# A minibinder for a DUF1874 domain-containing protein

Our target is a DUF1874 domain-containing protein from unclassified Acidobacteriota.

Target sequence: MVATKLTLLNTSILTSFGTYTYEPLSLEEARALVGEFQREGKSIQSAIGHQTTADLLSALLGIAVAVNRTEYQQTVDDAALIFKLKGRPPEGKVLSREELEEMGYEFGLLTRKS

Starting binder: QLEVVAERRGDDGYDLVFRDGRGNYLYLRIERDRKTGRLTITLSQISRKGPPEPRLKVDESDLTDAYDAFLRLV

In silico complex, binder last:
Amino acid sequence: MVATKLTLLNTSILTSFGTYTYEPLSLEEARALVGEFQREGKSIQSAIGHQTTADLLSALLGIAVAVNRTEYQQTVDDAALIFKLKGRPPEGKVLSREELEEMGYEFGLLTRKS
Amino acid sequence: QLEVVAERRGDDGYDLVFRDGRGNYLYLRIERDRKTGRLTITLSQISRKGPPEPRLKVDESDLTDAYDAFLRLV
């Protein structure tokens, strides 16, 4: 039951009947997870629908995150790394790193067990 | 779309039973480990007549406090 794909999301969604776990992650833990998938040659893909979110994630995770508007369906092989802002950024504004840290954000790992 | 028809609340978990628009009954359980913050989430169909597909969107702000997430999905 080890995931072979990591999907980046900005929303939590249960796409099937089943059992899931969700664990909050620090930024450092999210970076470590991404690095693990890269080192092992496992797939990392985006299901991020907005460019501003993709840009934030690219900066935070140190990888290129693309916009990919798709209907996400989670399998047991797929772990979802979820990114959430704790506030609402002003429309059209690119947050500085300091502004992002003041607003707050969270990462979480949603894993499908069955 | 989903109608809450039963709920139970506890210190470490929350159970909800829904009825969808086709008369299927769905069950959601969310348990939180107070020490780690880990959530265990079970979504299942407990009685059925058609092919329901849950595609349940959970409010992101409530996953770390799973108790409130569910009430905002409809």

Every structure and every verdict on binding here comes from prediction, and none from experiment.

## The fourth strand and the loop beyond it

We begin with tyrosine in place of the binder's Leu39 and glutamate in place of Asp59. Leu39, in the fourth strand, packs against the target's Tyr22 and hydrogen-bonds to it backbone to backbone, while Asp59 only grazes target Lys84. Predicted affinity decreases sharply, so we keep the starting binder as the parent sequence. The model finds no convincing complex; perhaps tyrosine is too bulky here, though either substitution could be responsible.

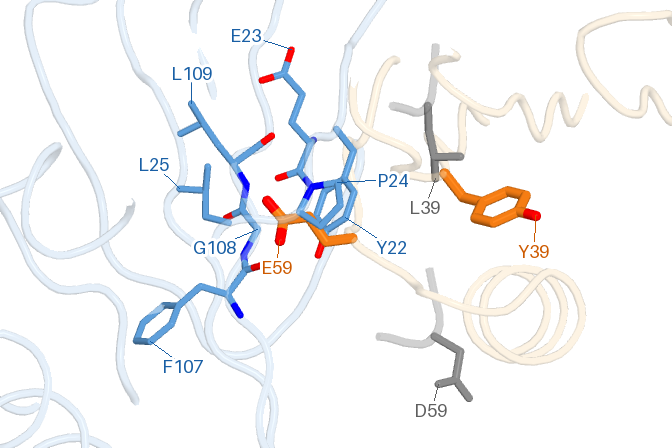
Tyr39 and Glu59, laid onto the earlier pose near target Tyr22, Glu23 and Pro24, with old side chains gray, new ones orange and target residues blue. These views use one predicted model apiece and draw its polar contacts as dashes; the text follows the consensus of the predictions, so the two can differ.

Next comes tyrosine in place of Arg38, which forms a salt bridge with target Glu23, and valine in place of Gln45, which rests on target Phe17. This design is expected to be a weaker binder. Its placement is uncertain, but tyrosine cannot supply the charge for that bridge.

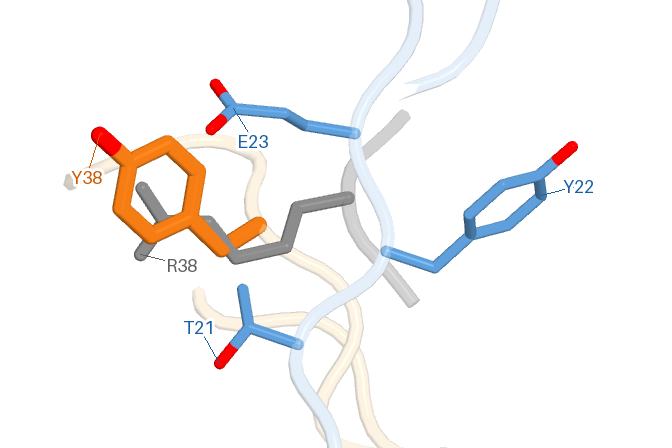
Tyrosine in place of Arg38, beside target Thr21, Tyr22 and Glu23.

In the following loop, we have methionine in place of Arg55 and glutamate in place of Leu56. Arg55 pairs with target Glu71 and hydrogen-bonds to Gln73 and the Tyr72 backbone; Leu56 meets target Leu14 through both side chain and backbone. The design comes out behind in the prediction. No reliable arrangement emerges, possibly because a charge pair and a hydrophobic contact go together.

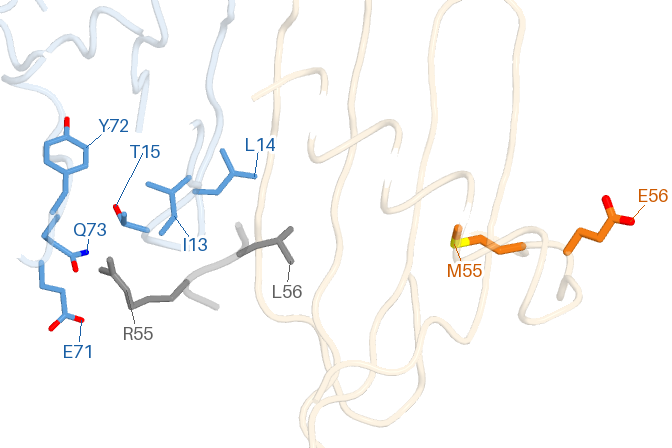
Met55 and Glu56, laid onto the earlier pose near target Leu14, Glu71, Tyr72 and Gln73.

Now consider arginine in place of Leu43 and glutamine in place of Glu60. Leu43 lies against the target's Leu14 and Phe17, with a backbone bond to Gly18, and Glu60 touches its Thr11 and Lys84. By the model, this design is much less likely to bind. We get no trustworthy complex to inspect, though burying a charge among hydrophobic residues would plausibly be costly.

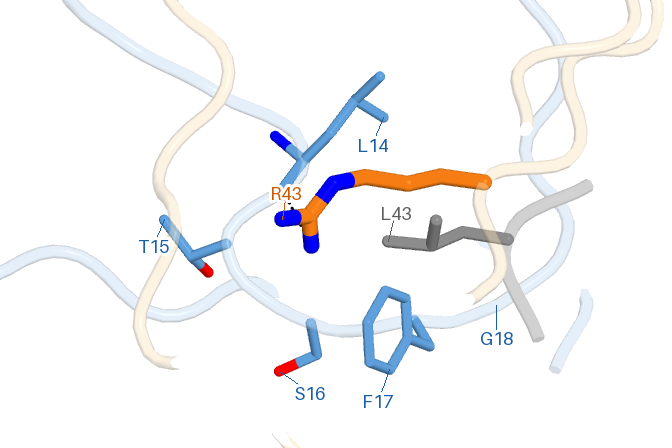
Arginine in place of Leu43, near target Leu14, Phe17 and Gly18.

## The margins of the interface

Take asparagine in place of Thr40, which brushes target residues Thr19 to Thr21, and alanine in place of Leu63, which contacts target Ser12 and Tyr22. The pair is predicted to be tolerated, with no real change, and the parent sequence stays. Asn40 remains marginal and Ala63 loses contact, while binder Thr42 gains target Thr19 and Arg55 gains Ile13. Neither original side chain seems essential.

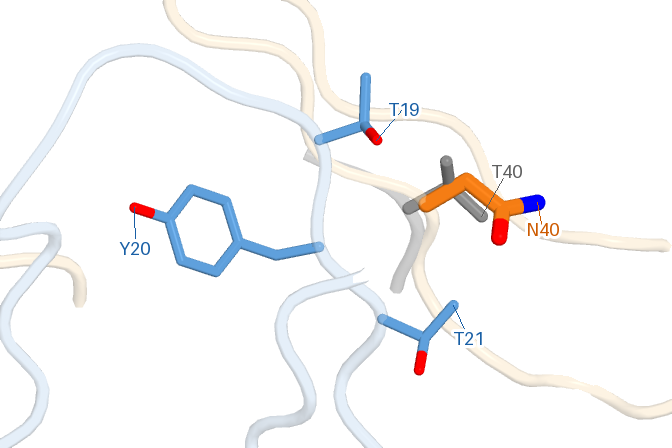
Asparagine in place of Thr40, beside target Thr19, Tyr20 and Thr21.

What about arginine in place of Leu2, and histidine in place of the helix residue Tyr67? Neither old residue touches the target consistently. Predicted affinity increases, and this becomes the parent sequence. The new residues make no lasting contact either, so the interface does not explain the gain.

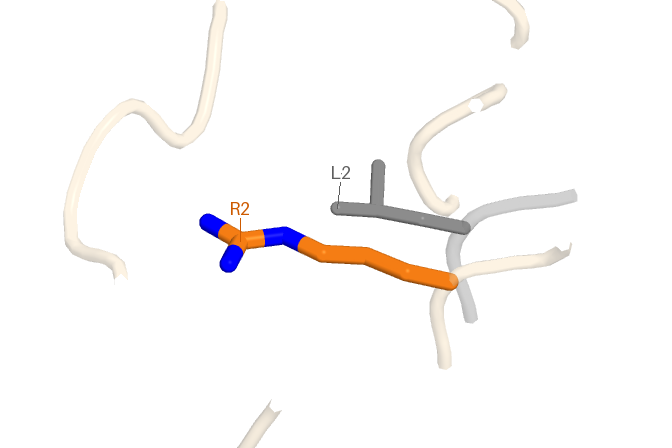
Arginine in place of Leu2, with no target residue near enough to draw.

## The loop facing Glu71

Here we have methionine in place of Arg55 and lysine in place of Leu56. In this parent sequence, Arg55 lies along target Ile13 and Thr15 and bonds to Glu71 and the Tyr72 backbone, while Leu56 makes a backbone bond to Leu14. The substitutions are predicted to be damaging. Both positions disengage and the binder shifts, losing the backbone bond from Val58 to target Ser12 as Phe70 reaches target Leu14. The loop may have lost an anchor.

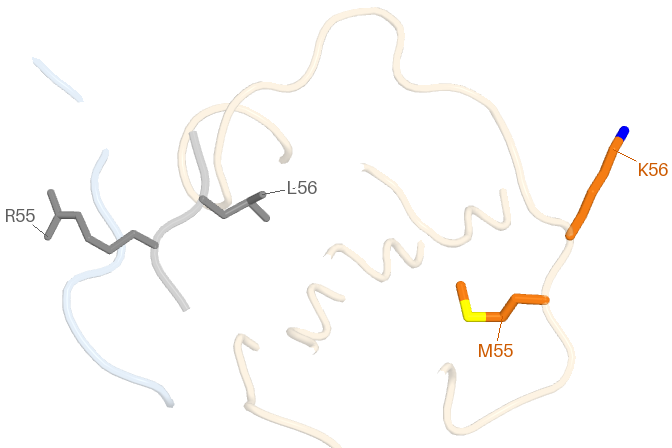
Met55 and Lys56, with the old binder laid onto the new pose and no target residue within drawing range.

The next design combines lysine in place of Leu39, the partner of target Tyr22, with methionine in place of Arg55, the partner of target Glu71. It falls far behind in the prediction. The model cannot place it with confidence, and disturbing two separate anchors could explain why.

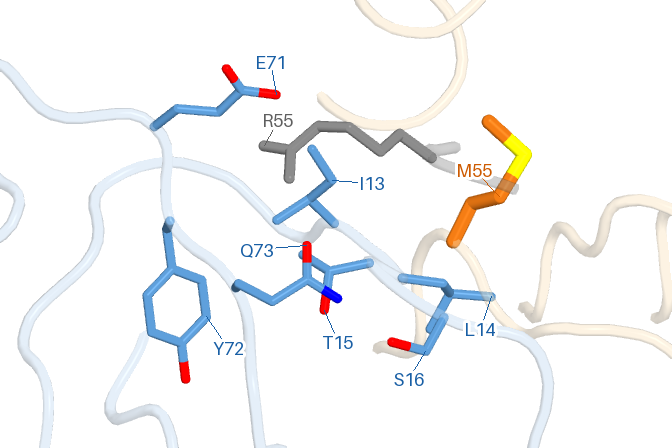
Met55, laid onto the earlier pose near target Ile13, Thr15, Glu71 and Tyr72.

## Around Phe17

Three substitutions arrive together: methionine in place of Val4, tyrosine in place of Leu26 and phenylalanine in place of Leu43. Val4 is off the interface; both leucines touch target Phe17, and Leu43 also meets Leu14 and Gly18. The result is expected to be a stronger binder, and all three carry forward. The rings preserve those contacts, Met4 makes none, and binder Leu56 regains its packing against target Leu14. Larger aromatic surfaces may cover this hydrophobic patch better, though we cannot apportion the credit.

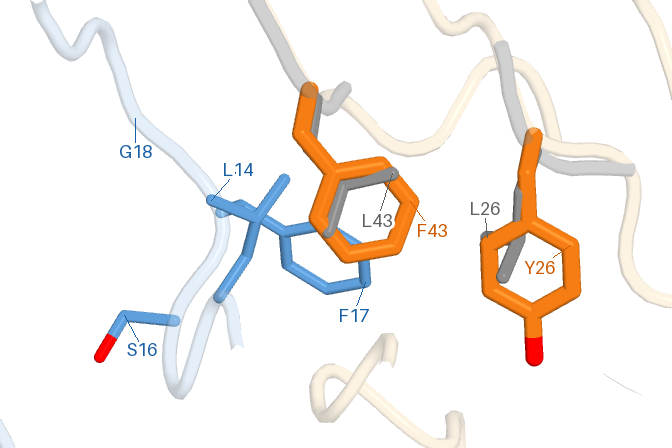
Phe43 and Tyr26 replacing leucines near target Leu14 and Phe17.

Then come serine in place of the marginal Thr40, phenylalanine in place of Pro54, which packs against target Ser16 and Phe17, and proline in place of Arg55, which bridges to target Glu71. Predicted affinity decreases. Ser40 stays peripheral, both new loop residues lose contact, and a bridge from binder Glu60 to target Lys84 disappears. Moving the proline may reshape the loop, on top of removing the arginine.

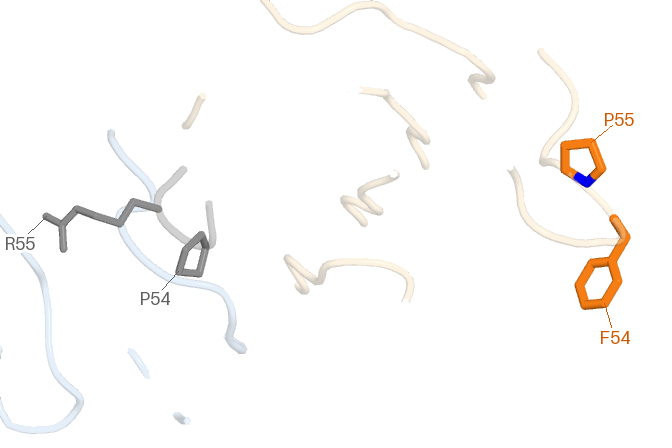
Pro55 and Phe54, with the old binder laid onto the new pose and no target residue close enough to show.

We turn to methionine in place of Gln45, which leans on target Phe17, and asparagine in place of Leu71, a helix residue with no stable contact. This design comes out ahead in the prediction and becomes the parent sequence. Met45 still meets Phe17, Pro54 trades packing on target Ser16 for a backbone bond, and Glu60 loses its bridge to Lys84. Nonpolar methionine may suit the ring better, but Asn71 could also contribute.

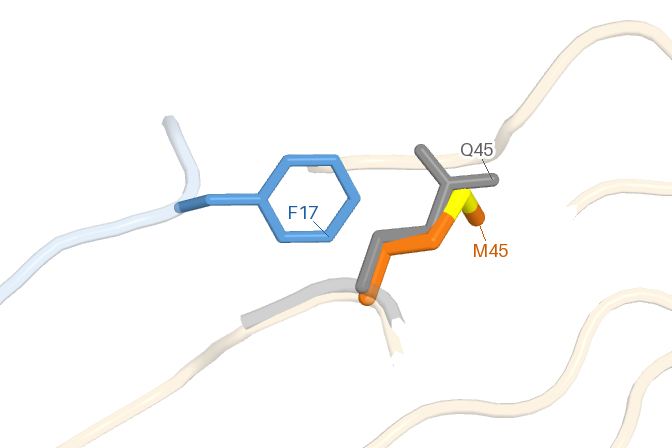
Methionine in place of Gln45, beside target Phe17.

## Around Tyr22 and Ser12

Now we have glutamate in place of Leu63 and isoleucine in place of the terminal Val74, neither of which holds a contact in this parent sequence. The pair is predicted to be advantageous, and we carry it forward. Glu63 makes no steady contact, but Ile74 reaches target Tyr22, Phe70 settles against Ser12 and Tyr22, and Asp59 also packs on Ser12. The slightly larger terminal residue may help seat the helix.

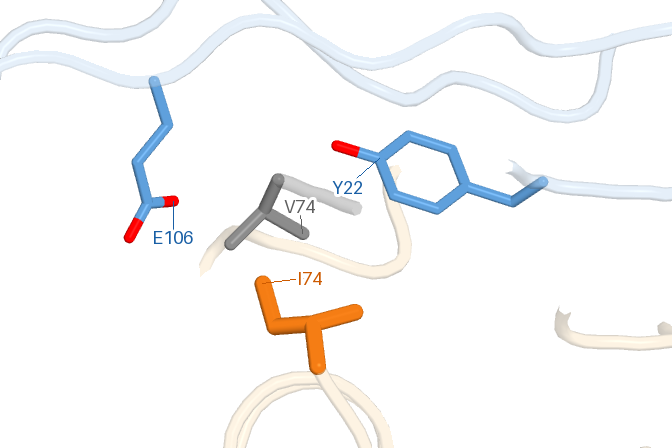
Isoleucine in place of Val74, with the old binder laid onto the new pose near target Tyr22 and Glu106.

Back in the fourth strand, consider lysine in place of Leu39, glutamate in place of Thr40 and valine in place of Ile46. Leu39 sits on target Tyr22, Thr40 skims the same target strand, and Ile46 has no regular partner. Predicted affinity drops steeply. Lys39 keeps the Tyr22 contacts, Glu40 gains a salt bridge to target Lys113, and Val46 stays clear. However, Val58 stops packing on target Ser12 and Asp59 lets go of Thr11, so the loop may pay for changes in the strand. A new salt bridge is no guarantee of a better prediction.

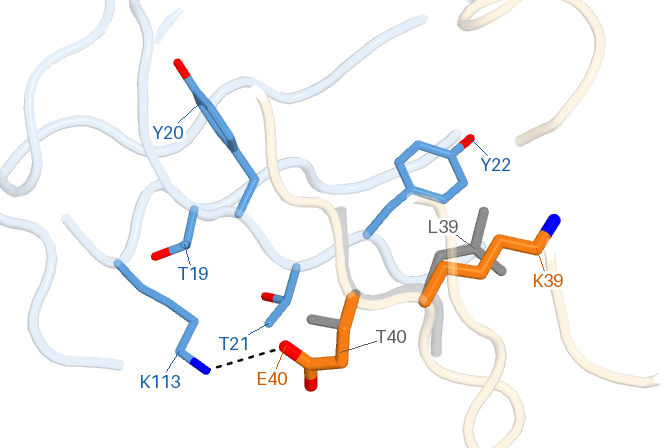
Lys39 and Glu40 near target Thr21, Tyr22 and Lys113.

## Between Phe17 and Glu71

This design has valine in place of Tyr26 and glutamine in place of Met45, both touching target Phe17, plus valine in place of Arg55, the partner of target Glu71. It is expected to be a much weaker binder. Val26 and Gln45 still touch Phe17, and Phe43 picks up target Ser16, but Val55 disengages and Pro54 leaves Phe17. Thinner cover on the ring and the missing salt bridge may both matter.

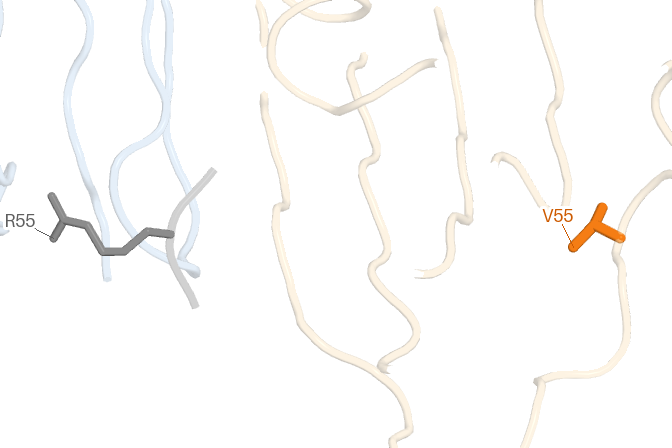
Valine in place of Arg55, with the old binder laid onto the new pose and no target residue near enough to draw.

## The helix

Here we see valine in place of Ala69, which has no consistent contact, and valine in place of Phe70, which rests on target Ser12 and Tyr22. The model makes binding far less likely. Val69 stays off the target, while Val70 keeps Ser12 but exchanges Tyr22 for Leu14. Binder Lys57 loses target Ile13, and Phe43 gains Ser16. Valine is probably too short to stand in for the ring, and branched valines also tend to suit helices poorly.

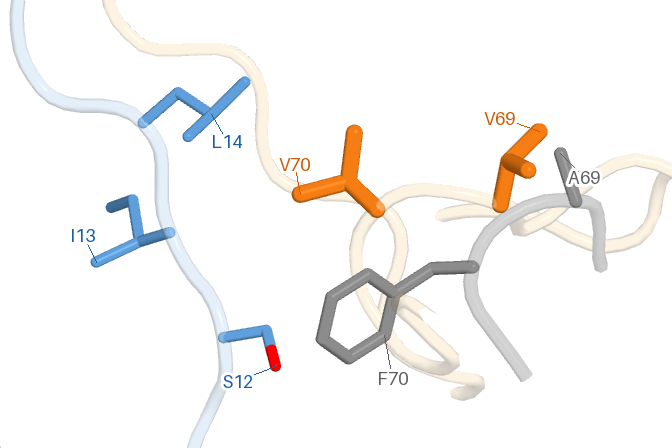
Val70 and Val69, with the old binder laid onto the new pose near target Ser12, Ile13 and Leu14.

Now pair glutamine in place of Met45, on target Phe17, with valine in place of Phe70, on target Ser12 and Tyr22. This is predicted to be severely damaging. Gln45 retains its contact, but Val70 has no steady partner. Both designs with Val70 fare badly, which suggests the ring matters, although neither isolates it.

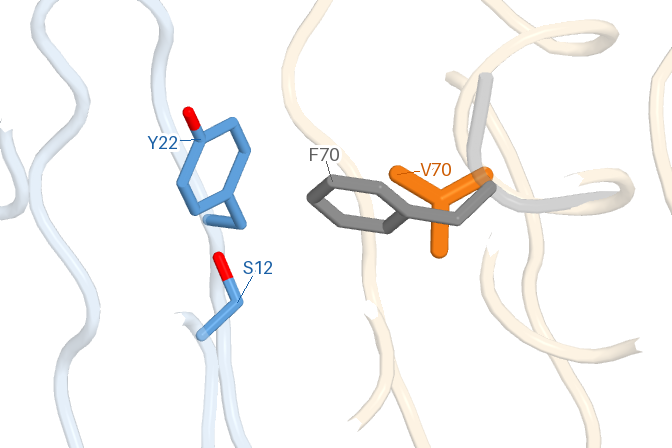
Valine in place of Phe70, near target Ser12 and Tyr22.

## What the target wants

The best design is the parent sequence that gained Glu63 and Ile74, and it also carries Arg2, Met4, Tyr26, Phe43, Met45, His67 and Asn71. It is expected to be a much stronger binder than the start, with a confidently modelled interface.

Final binder: QREMVAERRGDDGYDLVFRDGRGNYYYLRIERDRKTGRLTITFSMISRKGPPEPRLKVDESDETDAHDAFNRLI

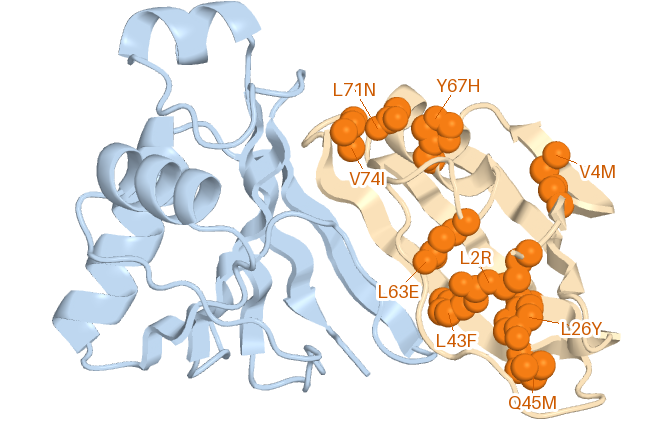
The whole final complex, with the target pale blue, the binder pale orange and side chains that differ from the start as orange spheres.

The predictions favor a framework of backbone hydrogen bonds. Binder residues 39, 41 and 43 pair with the target's Tyr22, Tyr20 and Gly18, and loop residues 54, 56 and 58 with its Ser16, Leu14 and Ser12.

On that framework, they favor aromatic and nonpolar side chains: Tyr26, Phe43, Met45 and Pro52 and Pro54 around target Phe17; Ile41, Phe43 and Val58 on Leu14; and Leu39, Phe70 and Ile74 on Tyr22. Charges complete the final interface, with binder Arg38 meeting target Glu23, Arg55 meeting Glu71, and Asp59 meeting Lys84.

They argue against replacing Arg55 or Leu39, putting a charge at 43 or 56, or shrinking Phe70. Every such design falls behind in the prediction, but each also carries other substitutions, so these preferences remain inferences.